The site on this target, an HTH gntR-type domain-containing protein from Bacillales, posed a problem of mixed chemistry. Leucines lay close beside a histidine, asparagines and charged side chains, spread over helices and loops. A binder had to cover the greasy parts while finding partners for the polar groups it buried.

Target sequence: MVQGLKFTQPLYQQIYDIIKKSILSGQLKPGEKVNVSHLAEKYNISRTPLREALRQLQIEGLLVQDQLGLSIVILDETDFKDLYETRIMLEPQIMGLVLKAITEEQLNCIEEILERAEDAFLEGNHLLLLEWNAKFHDRLLDASPNRRAVHLLKQVRSFLLLYRANILKNNEHNREILKEHSQILHALKARDEIAVYQSAANHLRNDLERGMNMICE

Starting sequence of the 69-residue minibinder: GKKLLTPAEYIEELRKFVKKNYEERRAELLKELKEAGPEDKEKVRAKIKRAKEIFDREMQILEDGKFSP

A model of the two together, with the target as the first chain:
């Protein structure tokens, strides 16, 4: 029997995903020096694909090289502002592409995600609320036909996952975020290009302001 | 002004937030229980039990270090 080629994820890609998850979860701390031998031993992985995975993380900016070696990136208040301003420049425009491409099935899925987020909020289930809010954004971006823009924006959002705590400090912020998500969904359902741009931009500006106020306080 | 939180600092702040939110939620539900008519008391007790179950699960997830949004 002739078996078609199956393209499993390359080993270095699997290692990349493991290390990236460790960085985002905080198991590998910001500023921590990368020791290839230690990581290979810790995760029971080969050095060669590990070096390739680390190089990819460096290209993406999660690892930084200096004269003392390779280390996990440290982001600051300026980086937080810059990352959100990048989202504000791109995401509202991409929502116009989403509007044109999104199917009724995708809209129903996103509506269910928002309903689940609202239920989690009302029950005081804050970790589940965070998960549903993240899914809301992921599903909106996934509906865009511009796959290169989606890839870039997901990289920006990965940086922001390192430093999101300030968004969750009070229930009034969470209530505002859910209302803003609802406004985006309503604009999409109405197929209103201007409203979708304005609601997406407003949400991101409010997120930036909420995050900056927490940092500065 | 303060620095941005690292992932580890974020988890600790989230733990504090979850605990504070549960304490406030429980206090609200206990007031609701006192004010409820006899027919509604069992519904409110179910809400109190549900809130505790959610809190316990959230604290366990955060203690295990398994949370990744």
């Amino acid at each position: 029997m002739v078996q078609g080629l199956k393209f499993t994820q390359p080993l270095y890609q699997q290692i990349y995903d493991i290390i990236k998850k460790s960085i985002l979860s905080g198991q590998l701390k910001p500023g921590e020096k990368v020791n290839v031998s230690h990581l290979a031993e810790k995760y029971n992985i080969s050095r060669t694909p590990l070096r390739e995975a680390l190089r990819q993380l460096q290209i993406e900016g999660l690892l930084v090289q200096d004269q003392l070696g390779l280390s996990i990136v440290i982001l600051d208040e300026t980086d937080f502002k810059d990352l959100y301003e990048t989202r504000i420049m791109l995401e509202p425009q991409i929502m116009g592409l989403v509007l044109k491409a999104i199917t009724e099935e995708q809209l129903n899925c996103i509506e269910e995600i928002l309903e689940r987020a609202e239920d989690a909020f009302l029950e005081g289930n804050h970790l589940l609320l965070l998960e549903w809010n993240a899914k809301f954004h992921d599903r909106l971006l996934d509906a865009s036909p511009n796959r290169r823009a989606v890839h870039l924006l997901k990289q920006v959002r990965s940086f922001l996952l390192l430093y999101r705590a300030n968004i969750l400090k009070n229930n009034e912020h969470n209530r505002e975020i859910l209302k803003e998500h609802s406004q985006i969904l309503h604009a999409l359902k109405a197929r209103d290009e201007i409203a979708v741009y304005q609601s997406a931009a407003n949400h991101l500006r409010n997120d930036l302001e909420r995050g900056m106020n927490m940092i500065c306080e | 002004g303060k620095k941005l939180l690292t992932p580890a600092e974020y988890i600790e702040e989230l733990r504090k937030f979850v605990k504070k939110n549960y304490e406030e939620r429980r206090a609200e539900l206990l007031k609701e229980l006192k004010e409820a008519g006899p027919e509604d008391k069992e519904k409110v007790r179910a809400k109190i039990k549900r809130a505790k179950e959610i809190f316990d699960r959230e604290m366990q997830i955060l203690e295990d270090g398994k949370f990744s949004p």

All structures and outcomes here were computed, and none came from a binding experiment.

The starting binder met the target with its N-terminal loop, two helices and a C-terminal loop. The N-terminal loop lay along the target's P30, D76, A165 and I215, while the helices gathered around the target's H126 and L127. A script chose each replacement and made it in the parent, meaning the best design up to that point. Replacements always refer to binder positions.

## E13L

E13L was predicted to be severely harmful, and the starting design remained the parent. E13, in the first helix, had made no consistent contact with the target, yet with leucine there the complex could not be modelled with confidence. The contacts did not explain this result.

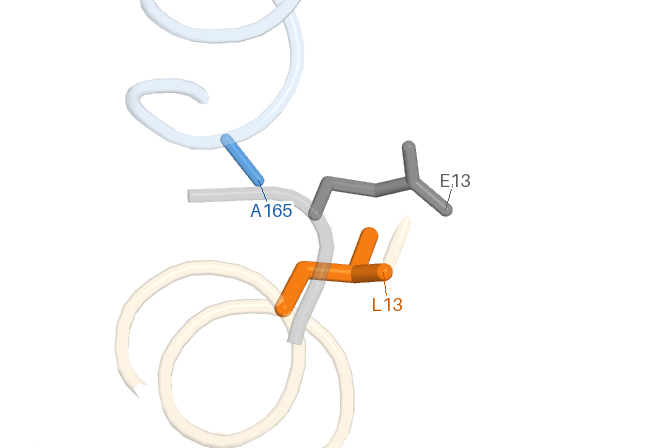
E13L near the target's A165, with the old side chain in gray, the new one in orange and target residues in blue. Only one of the repeated predictions is pictured each time, with dashes for its possible hydrogen bonds; the discussion ignores those that don't recur across predictions.

## N21S

N21S was predicted to be helpful and became the parent. Serine kept the interactions that asparagine had made from the first helix, hydrogen bonding to the target's H126 and N171 and resting against H126. Elsewhere, the binder's V18 reached the target's H126, its R50 pressed against E123 and its K2 met C216, while its Y10 left L168. A shorter side chain that could still hydrogen bond may have let the helix settle more snugly around the histidine.

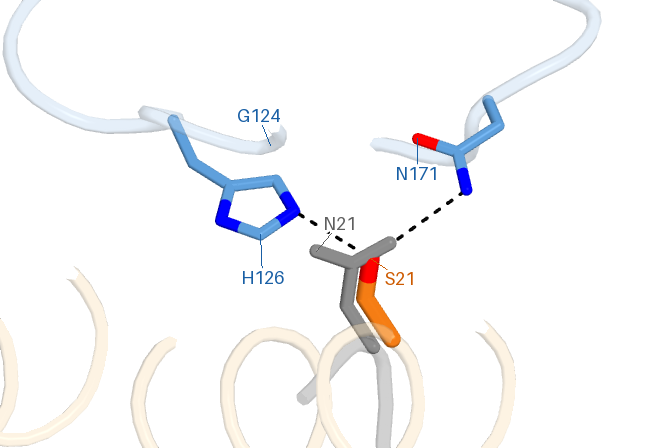
N21S with the target's G124, H126 and N171.

## E13T

The prediction for E13T was that it would be harmless, with no gain to justify changing the parent. In this parent E13 touched the target's L168. Threonine lost that contact, and the binder's L4 came away from the target's E77. Glutamate was apparently not required at position 13, so the loss of its charge alone was unlikely to explain the leucine result.

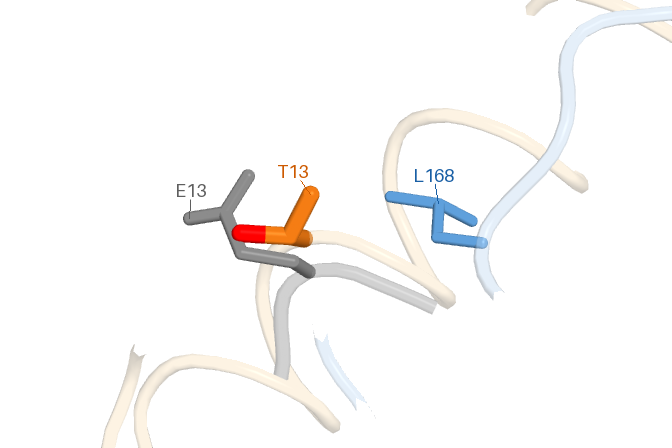
E13T and the target's L168.

## R50F

R50F was predicted to do great harm and was discarded. From the second helix, R50 had lain against the target's E123 and formed a salt bridge with it. The phenylalanine variant had no reliable placement on the target. An aromatic ring cannot balance a carboxylate's charge, so the lost ion pair was a likely cause.

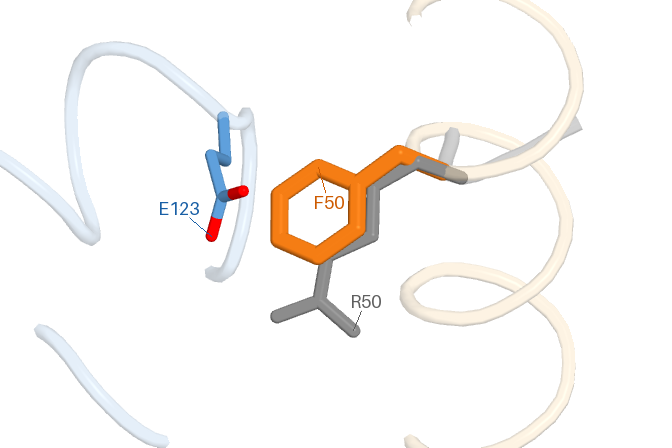
R50F beside the target's E123, with the variant laid onto the earlier design's pose.

## T6A

T6A came out as harmless in the prediction, and the parent stood. T6, at the end of the N-terminal loop, had touched the target's P30, whereas alanine found no lasting partner. The binder's P69 picked up the target's L24, and its Y10 lost R164. Threonine's contact with the proline seemed to contribute little.

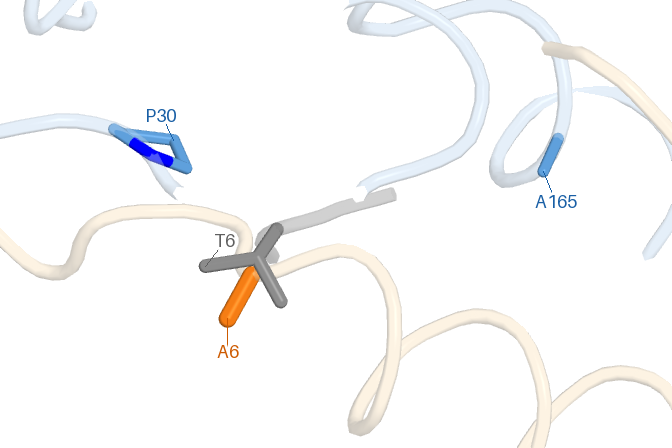
T6A with the target's P30 and A165.

## K3Y

Predicted to be neither helpful nor harmful, K3Y was not kept. K3, in the N-terminal loop, had only grazed the target's N166, and tyrosine lay against the target's I215 instead. Meanwhile the binder's K2 lost the target's C216, its L4 lost E77, and its R50 lost close packing with E123. An aromatic ring is a reasonable partner for isoleucine, but any benefit may have been offset by these losses.

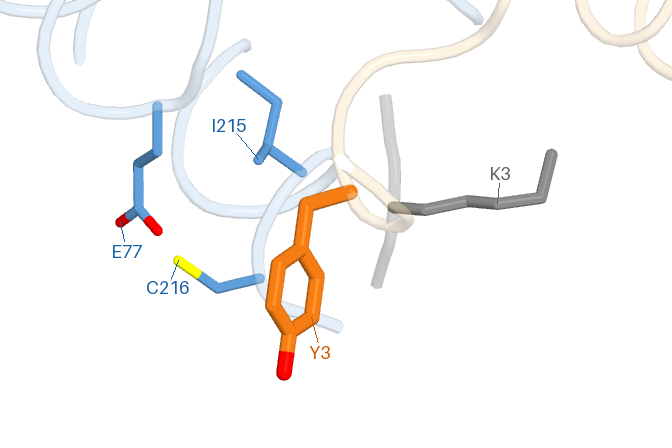
K3Y with the target's E77, I215 and C216.

## E58Y

E58Y was predicted to be very harmful, so the parent was retained. E58 had reached from the second helix to the target's N125, H126 and L127, hydrogen bonding to the backbone of H126 and L127 and making a further bond to the histidine. With tyrosine, no convincing complex emerged.

A carboxylate is well suited to accepting hydrogen bonds from exposed backbone NH groups at the start of a helix. Tyrosine was probably too bulky for that spot, and its hydroxyl a poor substitute.

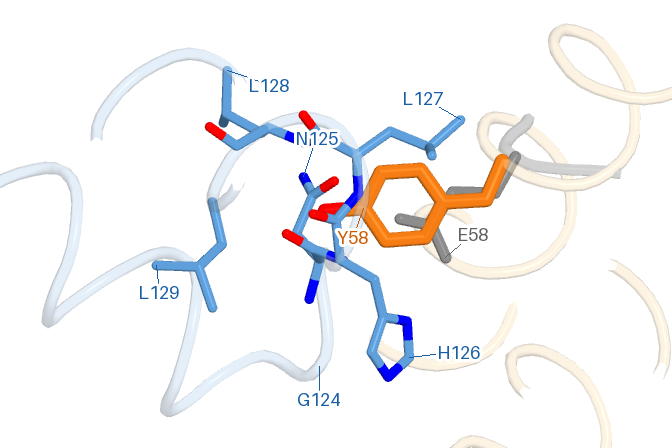
E58Y near the target's N125, H126 and L127, with the variant laid onto the earlier design's pose.

## L5Q

L5Q was predicted to be harmless but no improvement, and was set aside. L5, in the N-terminal loop, had covered the target's A165 and N166, with a backbone hydrogen bond to N166. Glutamine held no regular contact. The binder's L4 also lost the target's E77, and its V18 and S21 no longer sat tightly against H126. The contacts did not explain why these losses cost so little.

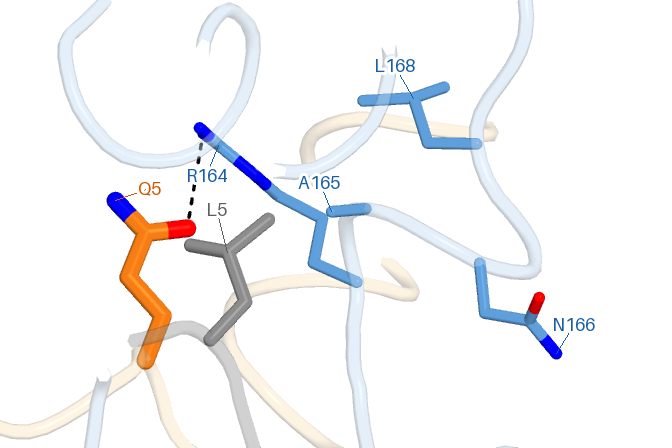
L5Q with the target's R164, A165, N166 and L168.

## S21V

For S21V the predicted effect was strongly harmful, and serine stayed. S21 had hydrogen bonded to the target's H126 and N171, but the valine variant could not be placed with any certainty. Valine has no hydroxyl and branches close to the backbone, so it may have both crowded the histidine and deprived it of a polar partner.

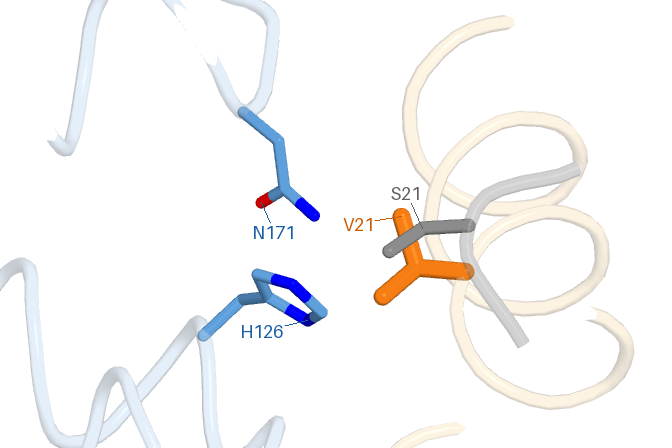
S21V with the target's H126 and N171.

## S21A

S21A was predicted to be harmful, though less so than valine, and was dropped. Alanine lost the hydrogen bonds to the target's H126 and N171 and only brushed H126. The binder's V18 also left that histidine, its L4 left the target's E77, and its Y10 traded A165 for L168. Since alanine is serine without the hydroxyl, this comparison suggested that small size was not enough and that the hydrogen bonds mattered.

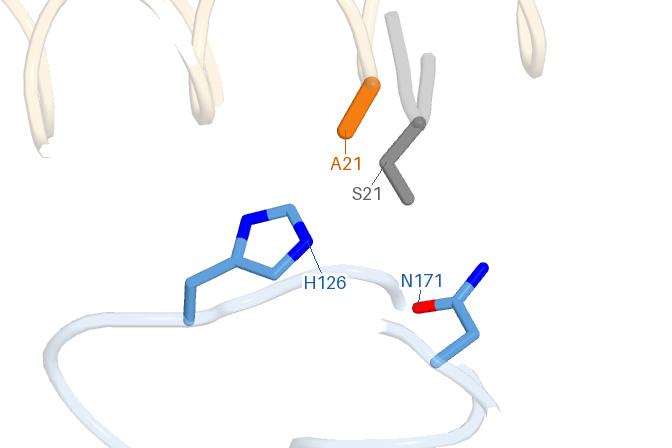
S21A with the target's H126 and N171.

## P7A

P7A made no appreciable difference and was predicted to be harmless, leaving the parent in place. At the start of the first helix, P7 had rested on the target's L24, and alanine shifted to the neighboring S25. The binder's Y10 gained the target's I167 and lost A165. Another small nonpolar residue could apparently stand in for the proline ring.

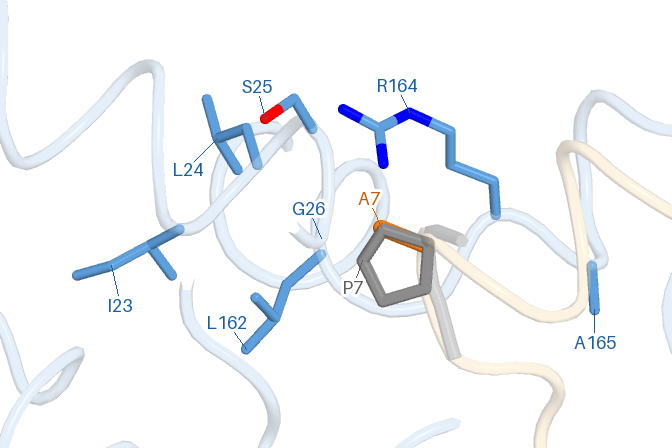
P7A among the target's L24, S25, G26 and L162.

## S21H

Severe harm was predicted for S21H, which was not carried forward. Serine's hydrogen bonds to the target's H126 and N171 gave way to a model with no dependable binding arrangement. Histidine can hydrogen bond, but its ring probably needed more room than was available. Taken together, the variants at position 21 pointed to a need for both compactness and polarity.

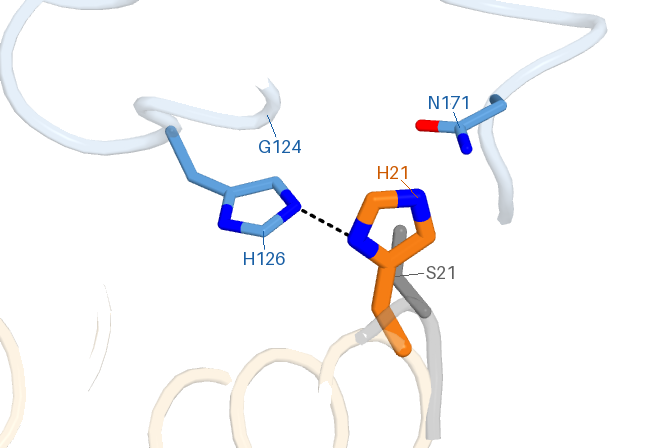
S21H with the target's G124, H126 and N171.

## T6E

T6E was predicted to be harmless, and the parent did not change. Glutamate gave up threonine's contact with the target's P30 and came only marginally near the target's K29, without forming a salt bridge. The binder's L4 lost the target's E77, and its R50 sat less closely against E123. Bringing opposite charges near each other on this loop yielded no predicted advantage.

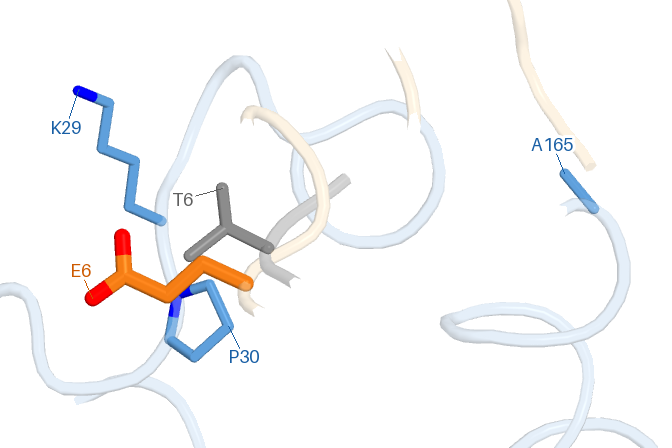
T6E with the target's K29, P30 and A165.

## P7E

The prediction for P7E was harmful, and proline was kept. Glutamate lost proline's contact with the target's L24 and merely skimmed S25, G26 and R164. Once more the binder's L4 left the target's E77 and its R50 loosened against E123, but the harmless T6E had done the same. The likelier cause was a long, charged side chain in a spot that accommodated compact proline or alanine, with no salt bridge to the target's R164 in compensation.

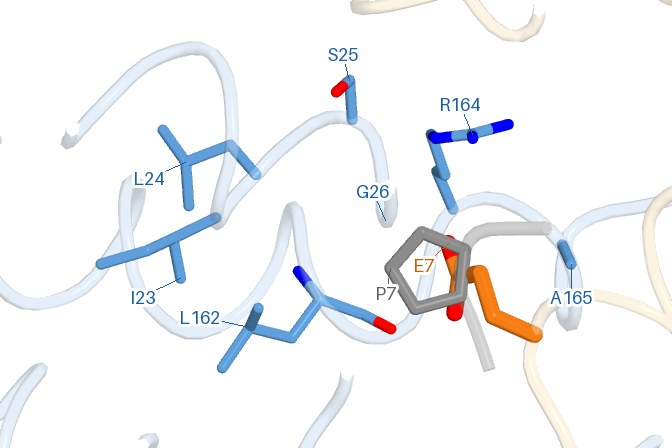
P7E among the target's L24, S25, G26 and R164.

## V18I

V18I was predicted to be helpful, and it joined N21S in a new parent. In the first helix, valine had touched only the target's H126, while isoleucine reached both H126 and L127. The binder's L4 also gained the target's L75. The extra carbon probably filled space beside the leucine, extending the nonpolar contact while preserving valine's branched shape.

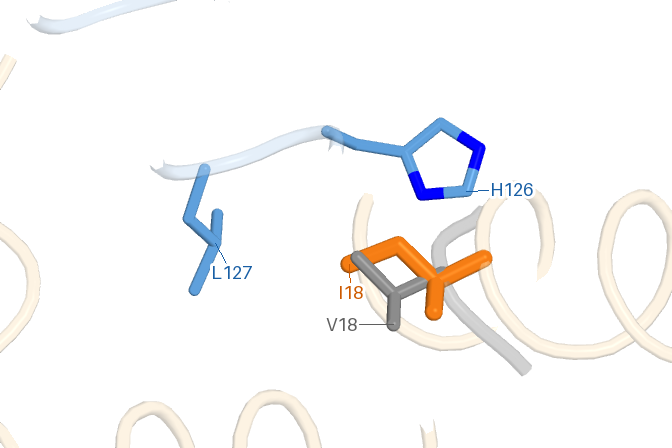
V18I with the target's H126 and L127.

## T6G

With a predicted effect that was helpful, T6G became the parent, retaining V18I and N21S. Threonine had no stable target contact by this stage, and glycine made only glancing ones with the target's L75, L162 and A165. The clearer changes were next door, where the binder's L4 met the target's N166 and its L5 regained A165 and the backbone hydrogen bond to N166. Farther away, the binder's L14, F17 and P69 lost the target's L168, N171 and L161, respectively.

Glycine allows backbone shapes that other residues resist, and may have let the loop lie closer to the target. That would fit the lack of gain from alanine or glutamate, although both were tried in an earlier parent.

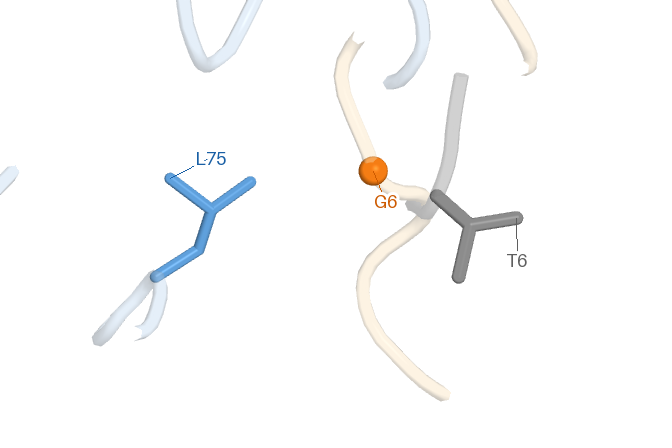
T6G and the target's L75.

## Y10D

Y10D was predicted to be highly harmful and was rejected. From the first helix, Y10 had spread across the target's R164, A165 and L168, whereas aspartate made no sustained contact. The binder's L4 also lost the target's N166, and its L5 lost both A165 and the backbone bond to N166. A short, charged side chain could not cover the same surface as the ring, and its failure to do so probably loosened the adjacent loop.

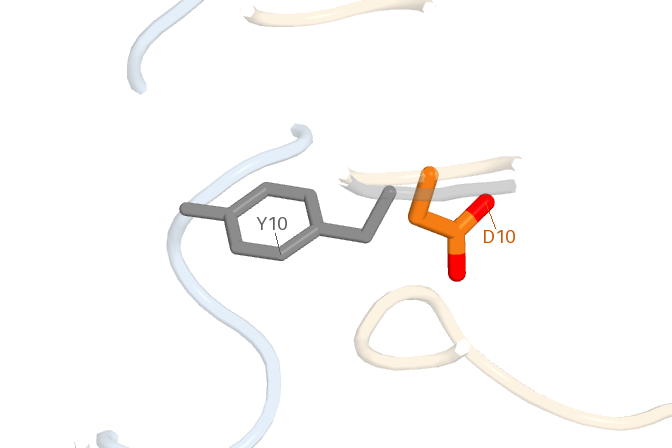
Y10D, with the old binder laid onto the new pose and no target residue close enough to be drawn.

## The resulting design

The best design was T6G/V18I/N21S. It was predicted to be far better than the start, and its interface was modelled with confidence.

Final sequence: GKKLLGPAEYIEELRKFIKKSYEERRAELLKELKEAGPEDKEKVRAKIKRAKEIFDREMQILEDGKFSP

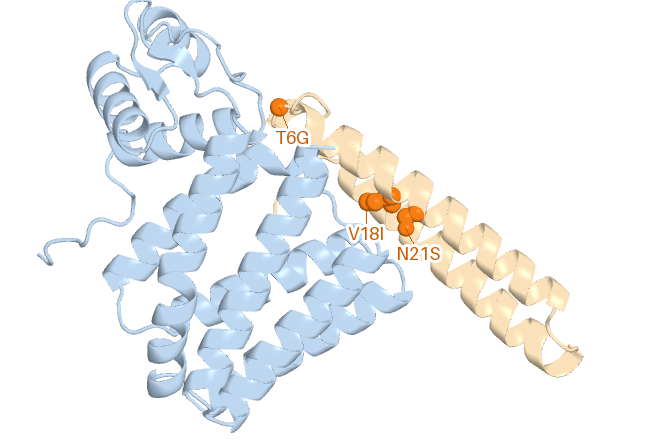
The whole final complex, with the target in pale blue, the binder in pale orange and the side chains that differ from the start as orange spheres.

## What the predictions favored

The predictions centered on the target's H126 and L127. They favored a small hydrogen-bonding residue, serine, at binder position 21, and glutamate at 58 to engage the target's backbone. Isoleucine was preferred to valine at 18, where it spanned both target residues. The binder's L14, I61, L62 and F67 completed the nonpolar cover over the target's L127, and its F17 lay against H126, though none of these was varied.

On either side, the predictions favored arginine at binder position 50 for a salt bridge to the target's E123, and tyrosine at 10 over the target's R164, A165 and L168. Each was compared with only one alternative, as was E58. Glycine did best at binder position 6, a compact nonpolar residue suited 7, and positions 3 and 5 tolerated the replacements tried.

The predictions argued against bulk or loss of hydrogen bonding at binder position 21, aromatic rings in place of the charges at 50 and 58, and acidic side chains at 7 and 10. Leucine at 13 was also strongly disfavored, for reasons the contacts did not reveal.